Biochemist: How does a small helical protein grip a site made largely of loops, where aromatic rings sit among charged side chains and backbone groups that need hydrogen-bond partners? That is the problem posed by this PIG-L family deacetylase from a Poribacteria bacterium.

The target sequence is: MPVNKLMIVAHPDDETLFGGGELIKHRGEYKVVALDYGNHLMRHKEFICAMELLGVKKWEHWDGEPYKSSTAYNESILIPRIEKVLNEEDWDKVVTHNQGGEYGHYRHISIHNVMARLCPEKLWVFDTCMNSPLDPNIKDRKSEVLEGCYPTQKQVLRWFKWDYERIIKYQQQSKNRPIT

The starting 73-residue minibinder is: MTKRELAKEMIIELFGGYEEEERKELLNNPKLRKQFIEELKEILKQMKTPGSIYKGNPEELEELIKVLEELSQ

Predicted starting complex, target first:
């Protein structure tokens, strides 16, 4: 089964929280890259746990800036690292954080901006507006990964509903979409 | 207790204590604190939107925002 899809997220747990349904539905098809906490022993172990339970065979866990003077990434550093991953394959689909960073998180926004610049034609983004309930079996599997692999994030994760997930095509045209 | 100590305890209660180094950085860096306040406000806004993935008690976030804003004055 070819790995022909890419997901890039800032933090260990984002891939499962915002994209776990996608990873489960397309088991074995994704490479997953998490940018922060790769040298953090517990967060790295949690990420590996999630990669194993989700069946993600190709992954990278980077050592993002551990104590940042800004909450955003330095794009001059981030761009060449992202380009290297983008050039590994002719990816069919690339998934990342949305333009607003889900809740305004500057690191999520940084990744979005770089990805939108480098691969707009293949880009899909997480959407935090729920109207796409997960199939119960997929929701149960997603919940199993979040609870079983990410205990250090338990109190953060309680602020999110886990039974909804939406991933939408990035619109590189400049026209704003109407509110519906 | 000081506003800083109150903010620290509220962050631990609402978001956990595992992220101690990030919590210390947040409380000691006005730029990071402002950005965190903006994130909390966006979550509150989305909690009021039908179909949002956010859940929880908005009053808890409102109180934390108030304390963080007072700390930043």
């Amino acid at each position: 089964m070819p790995v022909n899809k890419l997901m890039i997220v800032a933090h260990p747990d984002d891939e499962t929280l915002f994209g776990g349904g996608e990873l489960i539905k397309h088991r074995g098809e994704y490479k997953v890259v998490a940018l922060d906490y790769g040298n953090h022993l517990m967060r790295h172990k949690e990420f590996i746990c999630a990669m194993e339970l989700l069946g993600v065979k190709k992954w990278e866990h980077w050592d993002g800036e551990p104590y940042k003077s800004s909450t955003a990434y330095n794009e001059s550093i981030l761009i060449p690292r992202i380009e290297k991953v983008l050039n590994e394959e002719d990816w069919d689909k690339v998934v990342t954080h949305n333009q607003g960073g889900e809740y305004g998180h500057y690191r999520h926004i940084s990744i979005h901006n770089v990805m939108a610049r480098l691969c707009p034609e293949k880009l899909w983004v997480f959407d935090t507006c729920m109207n796409s309930p997960l199939d119960p079996n997929i929701k149960d599997r997603k919940s199993e990964v979040l609870e079983g692999c990410y205990p250090t994030q338990k109190q953060v994760l309680r602020w999110f509903k886990w039974d909804y997930e939406r991933i939408i095509k990035y619109q590189q045209q400049s026209k704003n979409r109407p509110i519906t | 207790m000081t506003k800083r100590e109150l903010a620290k305890e509220m962050i631990i209660e609402l978001f956990g204590g595992y992220e101690e180094e990030e919590r210390k950085e947040l409380l000691n860096n006005p730029k990071l604190r402002k950005q965190f306040i903006e994130e909390l406000k966006e979550i509150l806004k989305q909690m009021k939107t039908p179909g949002s993935i956010y859940k929880g008690n908005p009053e808890e976030l409102e109180e934390l925002i108030k304390v963080l804003e007072e700390l930043s004055q």

Structural biologist: The structures and the effects of every mutation are computed predictions, not measurements. At the start, the binder's L14 and F15 in helix 1, M47 in helix 3 and L61 in helix 4 surround target W159. Helix 3 also lies along target Y103, H105 and Y106, and the following loop pairs its backbone with target T128, W159 and K161.

Biochemist: What does Y54->I do in that binder loop?

Structural biologist: It is expected to enhance affinity, and it becomes the working design. Isoleucine gives up the tyrosine's hydrogen bond to the target's E102 backbone but still rests against Y103 and F160. Binder I43 now reaches target W159, although L14 loses its backbone hydrogen bonds. A compact hydrophobic side chain may let its neighbors settle better around these rings.

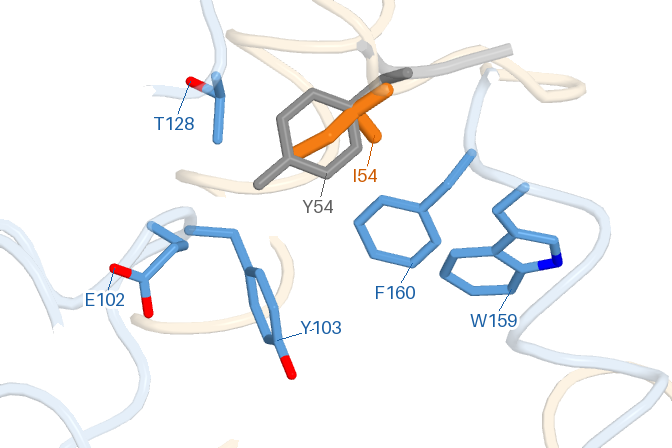
Y54->I near target E102, Y103, W159 and F160, with the old side chain gray, the new one orange and target residues blue. The close-ups each come from a single predicted structure, whose polar contacts are dashed; the text follows the consensus of the predictions, so the two can differ.

Biochemist: And F15->Q/K31->Y, in helices 1 and 3?

Structural biologist: That mutant is a far poorer predicted binder. F15 lies against target V156 and W159, whereas glutamine only grazes T152 and Q155. K31 hydrogen-bonds to the target's S69 backbone, and tyrosine finds no lasting partner. Removing a ring from a hydrophobic patch is plausibly costly, but either mutation could be responsible.

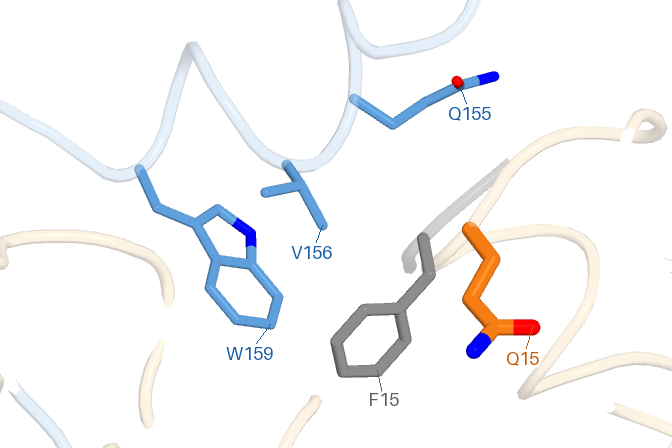
F15->Q beside target Q155, V156 and W159.

Biochemist: What about L32->S/S52->Y, in helix 3 and the loop after it?

Structural biologist: Predicted affinity is essentially unchanged, so neither is kept. Serine loses most of the leucine's contact with target S70. At binder position 52, tyrosine only brushes the target around T128 and M130, much as serine does, so the added ring seems to find little use.

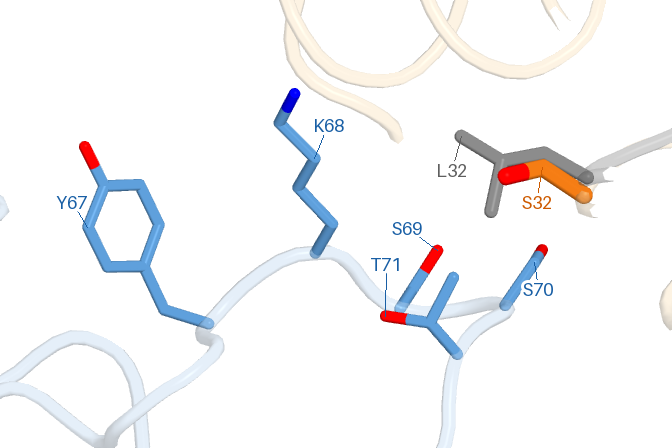
L32->S beside the target loop from Y67 to T71.

Biochemist: How does Q35->E/E38->I fare in helix 3?

Structural biologist: It comes out level with the working design and is set aside. Glutamate, similar in shape to glutamine, preserves the hydrogen bonds to target T71 and the contact with Y106. Isoleucine cannot make E38's hydrogen bond to target Y106, which suggests that bond is dispensable.

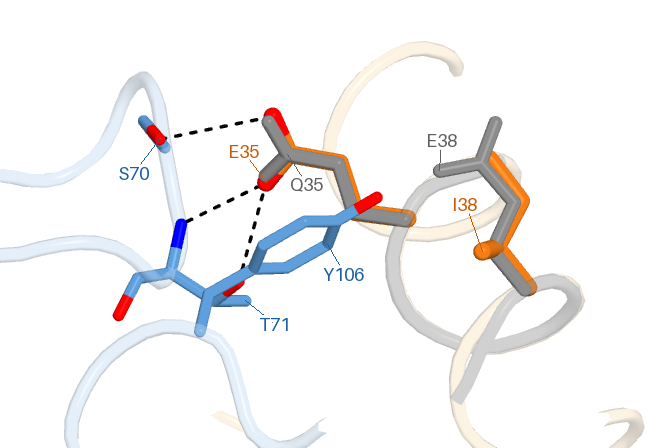
Q35->E/E38->I with target S70, T71 and Y106.

Biochemist: What happens with G16->Q/E39->Q, just after helix 1 and within helix 3?

Structural biologist: The pair is expected to reduce affinity. Binder residue 39 trades target Y103 for Y106, hydrogen-bonding to its backbone while staying on H105. Residue 16 has little contact in either form, but nearby L14 slips off target W159. Glycine may permit a turn that glutamine strains, though the two mutations cannot be separated here.

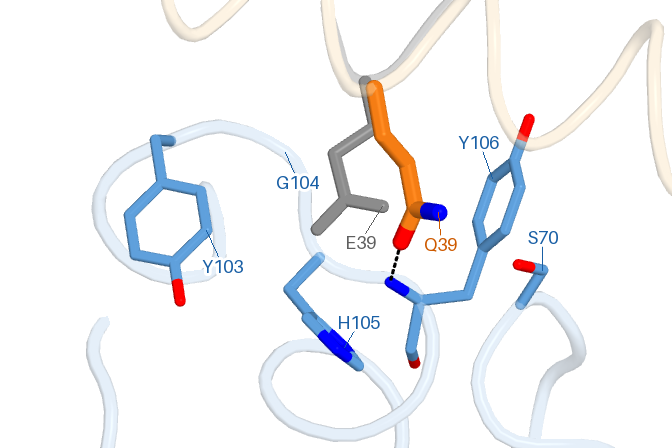
E39->Q near target Y103, G104, H105 and Y106.

Biochemist: And Q46->G/I53->W, in helix 3 and the following loop?

Structural biologist: It falls far behind in the prediction, with no reliable bound arrangement. In the working design, Q46 hydrogen-bonds to target T128 and the E102 backbone. I53 nestles among target F18, T128, M130, F160 and K161, pairing its backbone with T128 and K161. Tryptophan may be too large there, while glycine removes the side-chain bonds and may loosen the helix.

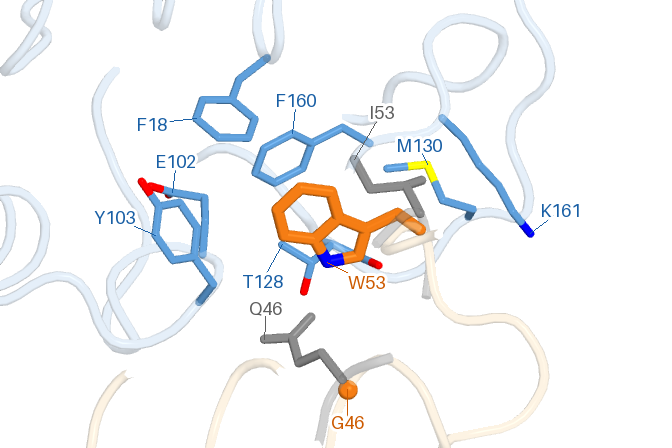
Q46->G/I53->W among target F18, E102, Y103, T128, M130, F160 and K161.

Biochemist: What comes of E19->M/K55->E, in two different binder loops?

Structural biologist: This mutant is expected to be a weaker binder. Methionine exchanges E19's salt bridge with target R43 for contact with Y37. E55 keeps the backbone bond to target W159 and gains a salt bridge with K161, but leaves M130. Binder Q46 also loses its hydrogen bonds. The new charge pair apparently does not cover the combined losses.

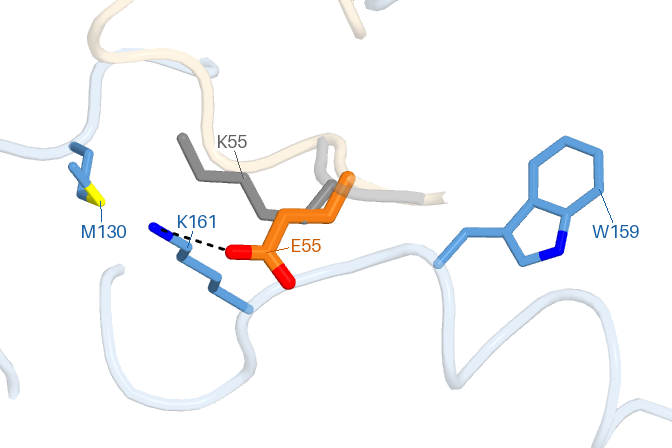
K55->E with target M130, W159 and K161.

Biochemist: How about E21->D/E39->G, in helices 2 and 3?

Structural biologist: It is predicted to destabilize the complex greatly. Binder residue 21 has no persistent target contact in either form. Glycine at 39 loses the glutamate's packing against target Y103 and H105, the binder shifts position, and its Q35 lets go of target T71 and Y106. The missing side chain is the likelier cause, though both mutations could weaken their helices.

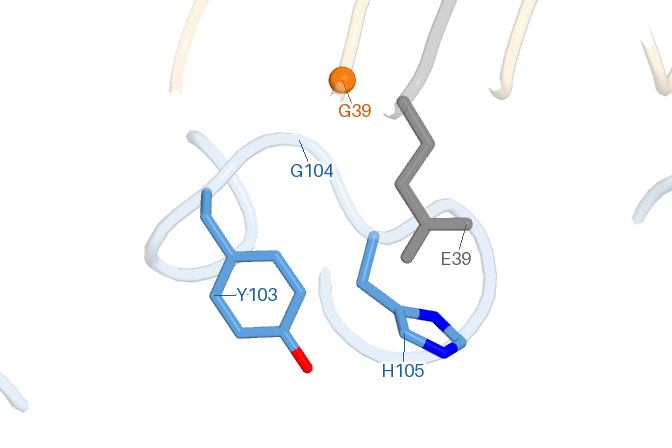
E39->G beside target Y103, G104 and H105.

Biochemist: And G16->E/E39->R?

Structural biologist: That is a much poorer predicted binder, and the model cannot place it with confidence, so there are no new contacts to read. A long, positively charged arginine may fit badly where E39 meets target Y103 and H105. However, both mutants that replace binder G16 also change position 39, so losing that glycine remains an alternative explanation.

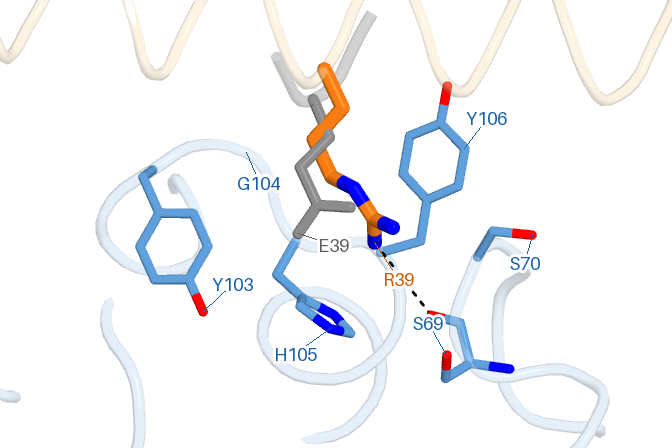
E39->R near target S69, S70 and Y103 through Y106.

Biochemist: What does E22->Y do alone in helix 2?

Structural biologist: It leaves expected affinity about where it is. Tyrosine keeps the contact with target Y67 and loses the glutamate's hydrogen bond to Y37. Either that bond contributes little or the ring compensates for it. The working design still carries only Y54->I.

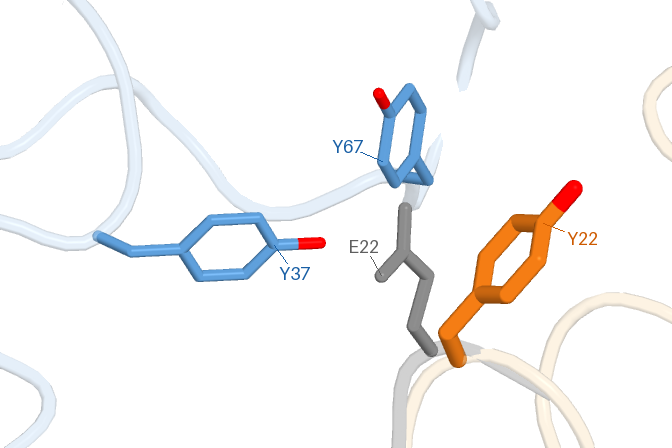
E22->Y with target Y37 and Y67.

Biochemist: What about E39->M/K55->Q?

Structural biologist: It comes out ahead in the prediction, and both mutations join the working design. Methionine lies across target Y103, G104 and H105, where a flexible, nonpolar chain may suit the rings better than a charged or polar one. Q55 retains the backbone pairing with target W159, adds hydrogen bonds to the R158 and F160 backbones, and packs along W159 to K161. Its amide can donate hydrogen bonds, unlike a charged glutamate. Both changes look useful, but their shares are unknown.

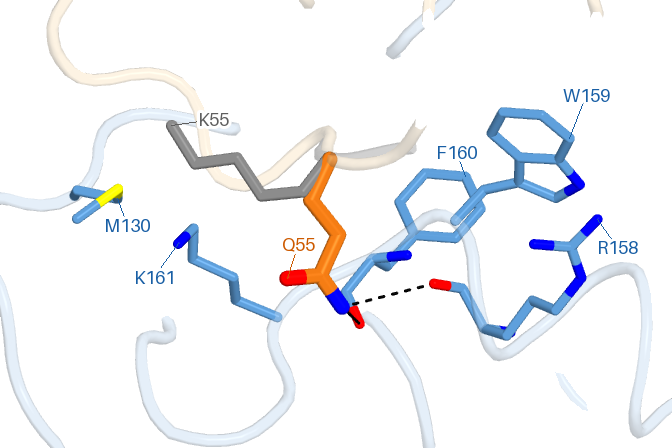
K55->Q with target M130 and R158 through K161.

Biochemist: And I43->M/S52->P, in helix 3 and the loop?

Structural biologist: The pair is predicted to stabilize the complex, so it is carried forward. I43 at this stage touches only target Y103, while the longer methionine spans Y103 and W159. Proline, like serine, makes only glancing contact around target T128 and M130, but it may stiffen the binder loop, whose I53 now meets target C129. Either mutation could supply the gain.

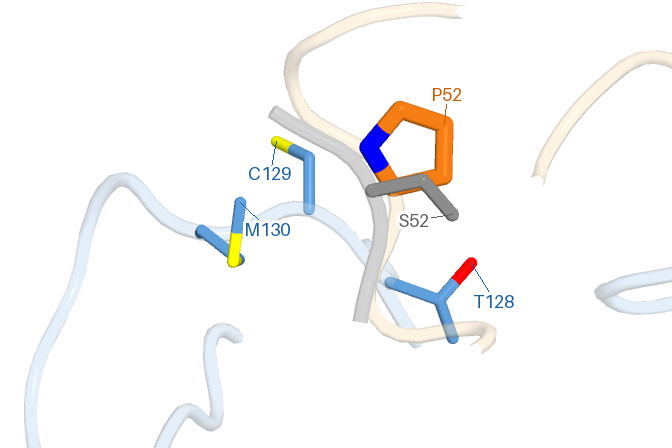
S52->P near target T128, C129 and M130.

Biochemist: How does E19->D/Q35->L compare?

Structural biologist: It is neither a better nor a poorer predicted binder, and is not kept. E19 now lies against target Y37, and the shorter aspartate instead hydrogen-bonds to H40. Leucine at 35 holds on to target Y106 but loses T71. These positions seem to accept different local contacts.

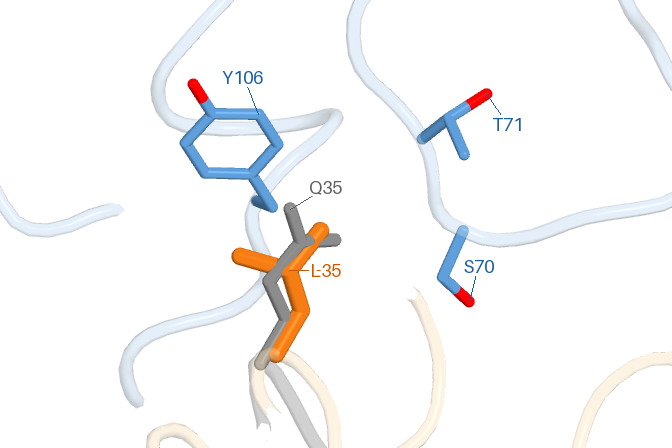
Q35->L with target S70, T71 and Y106.

Biochemist: And Q35->L by itself?

Structural biologist: Expected affinity holds steady, and the working design keeps Q35. Here leucine contacts both target T71 and Y106, just as glutamine does. Since glutamate is also tolerated, this position appears to need no particular polarity.

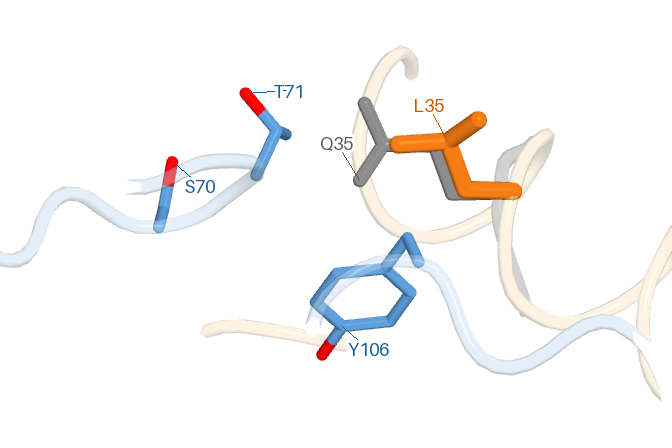
Q35->L alone, beside target S70, T71 and Y106.

Biochemist: What does L61->V do in helix 4?

Structural biologist: It comes out about even in the prediction, so leucine stays. Valine is a carbon smaller but still touches target W159. Either aliphatic side chain seems adequate on this side of the ring.

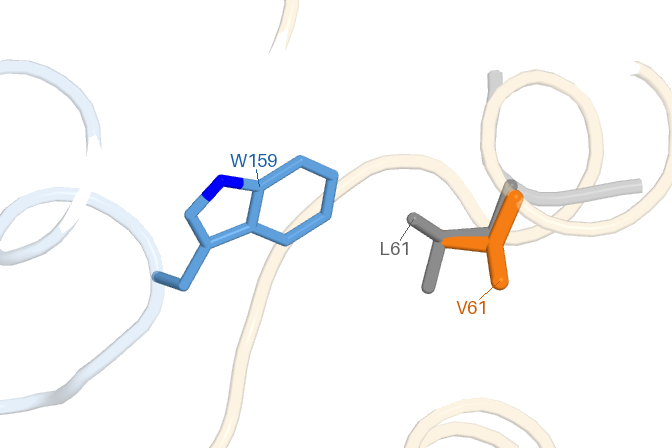
L61->V next to target W159.

Biochemist: What about Q35->L/E38->N?

Structural biologist: This mutant is expected to bind about as well as the working design, and is not adopted. Leucine again preserves the packing with target T71 and Y106. Neither glutamate nor asparagine at binder position 38 holds a consistent target contact, which fits the earlier tolerance of isoleucine.

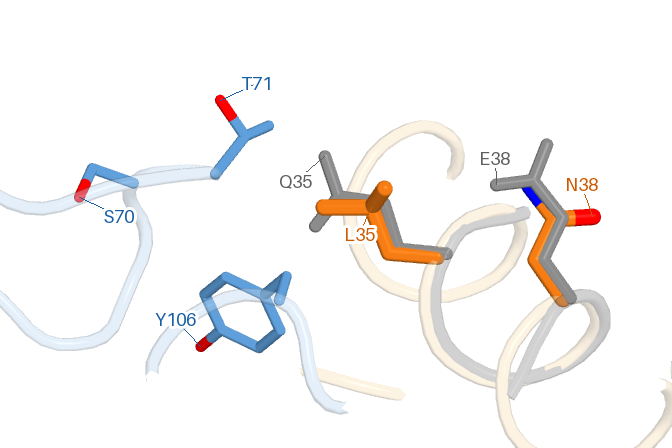
Q35->L/E38->N near target S70, T71 and Y106.

Biochemist: And E13->H/G51->F, in helix 1 and the loop after helix 3?

Structural biologist: Predicted affinity hardly moves, so neither is retained. Binder residue 13 only skims target Q155 and R158 in both forms. Phenylalanine keeps the glycine's backbone bond to target M130 and adds packing against C129, M130 and N131. However, binder I53 loses its backbone bond to target T128 and its contact with C129, which may cancel the benefit.

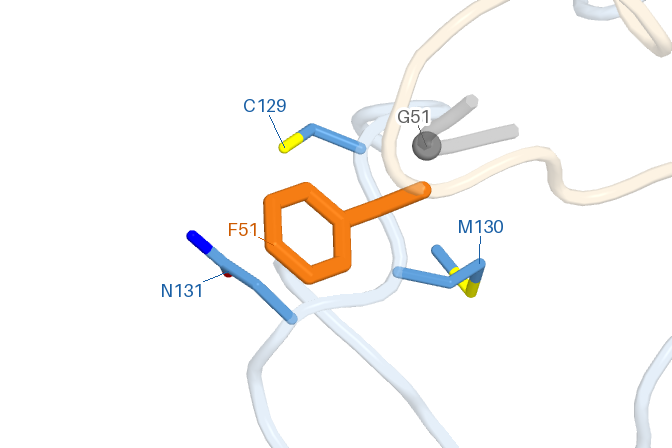
G51->F with target C129, M130 and N131.

Biochemist: Which design is best overall?

Structural biologist: The one carrying E39->M/I43->M/S52->P/Y54->I/K55->Q. It is expected to be a much stronger binder than the start, and its interface is modelled with confidence.

Its sequence is: MTKRELAKEMIIELFGGYEEEERKELLNNPKLRKQFIEMLKEMLKQMKTPGPIIQGNPEELEELIKVLEELSQ

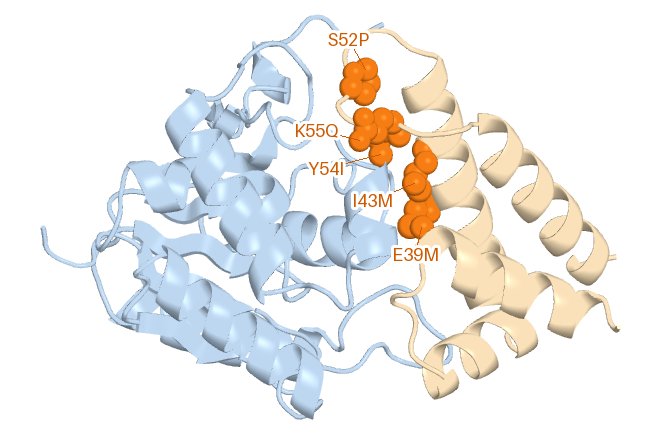
The whole final complex, with the target pale blue, the binder pale orange and side chains that differ from the start as orange spheres.

Biochemist: So what does this target want from a binder?

Structural biologist: The predictions favor hydrophobic cover for its aromatic rings. Binder L14, F15, M43, M47 and L61 surround target W159, while M39, M43 and a compact I54 meet Y103. They also favor a loop that matches the target's backbone: G51 pairs with M130, I53 with T128 and K161, and Q55 with the stretch from R158 to F160. Proline at 52 may support that loop, and Q46 adds a hydrogen bond to the target's E102 backbone.

Binder positions 22, 35 and 38 tolerate the substitutions tried, and added rings at 51 or 52 bring no evident predicted gain. The changes to avoid are a polar residue at 15, replacement of G16, glycine at 39 or 46, glutamine or arginine at 39, tryptophan at 53 and glutamate at 55. Each of those comes from a double mutant, so the predictions count against the combinations more firmly than against any single residue.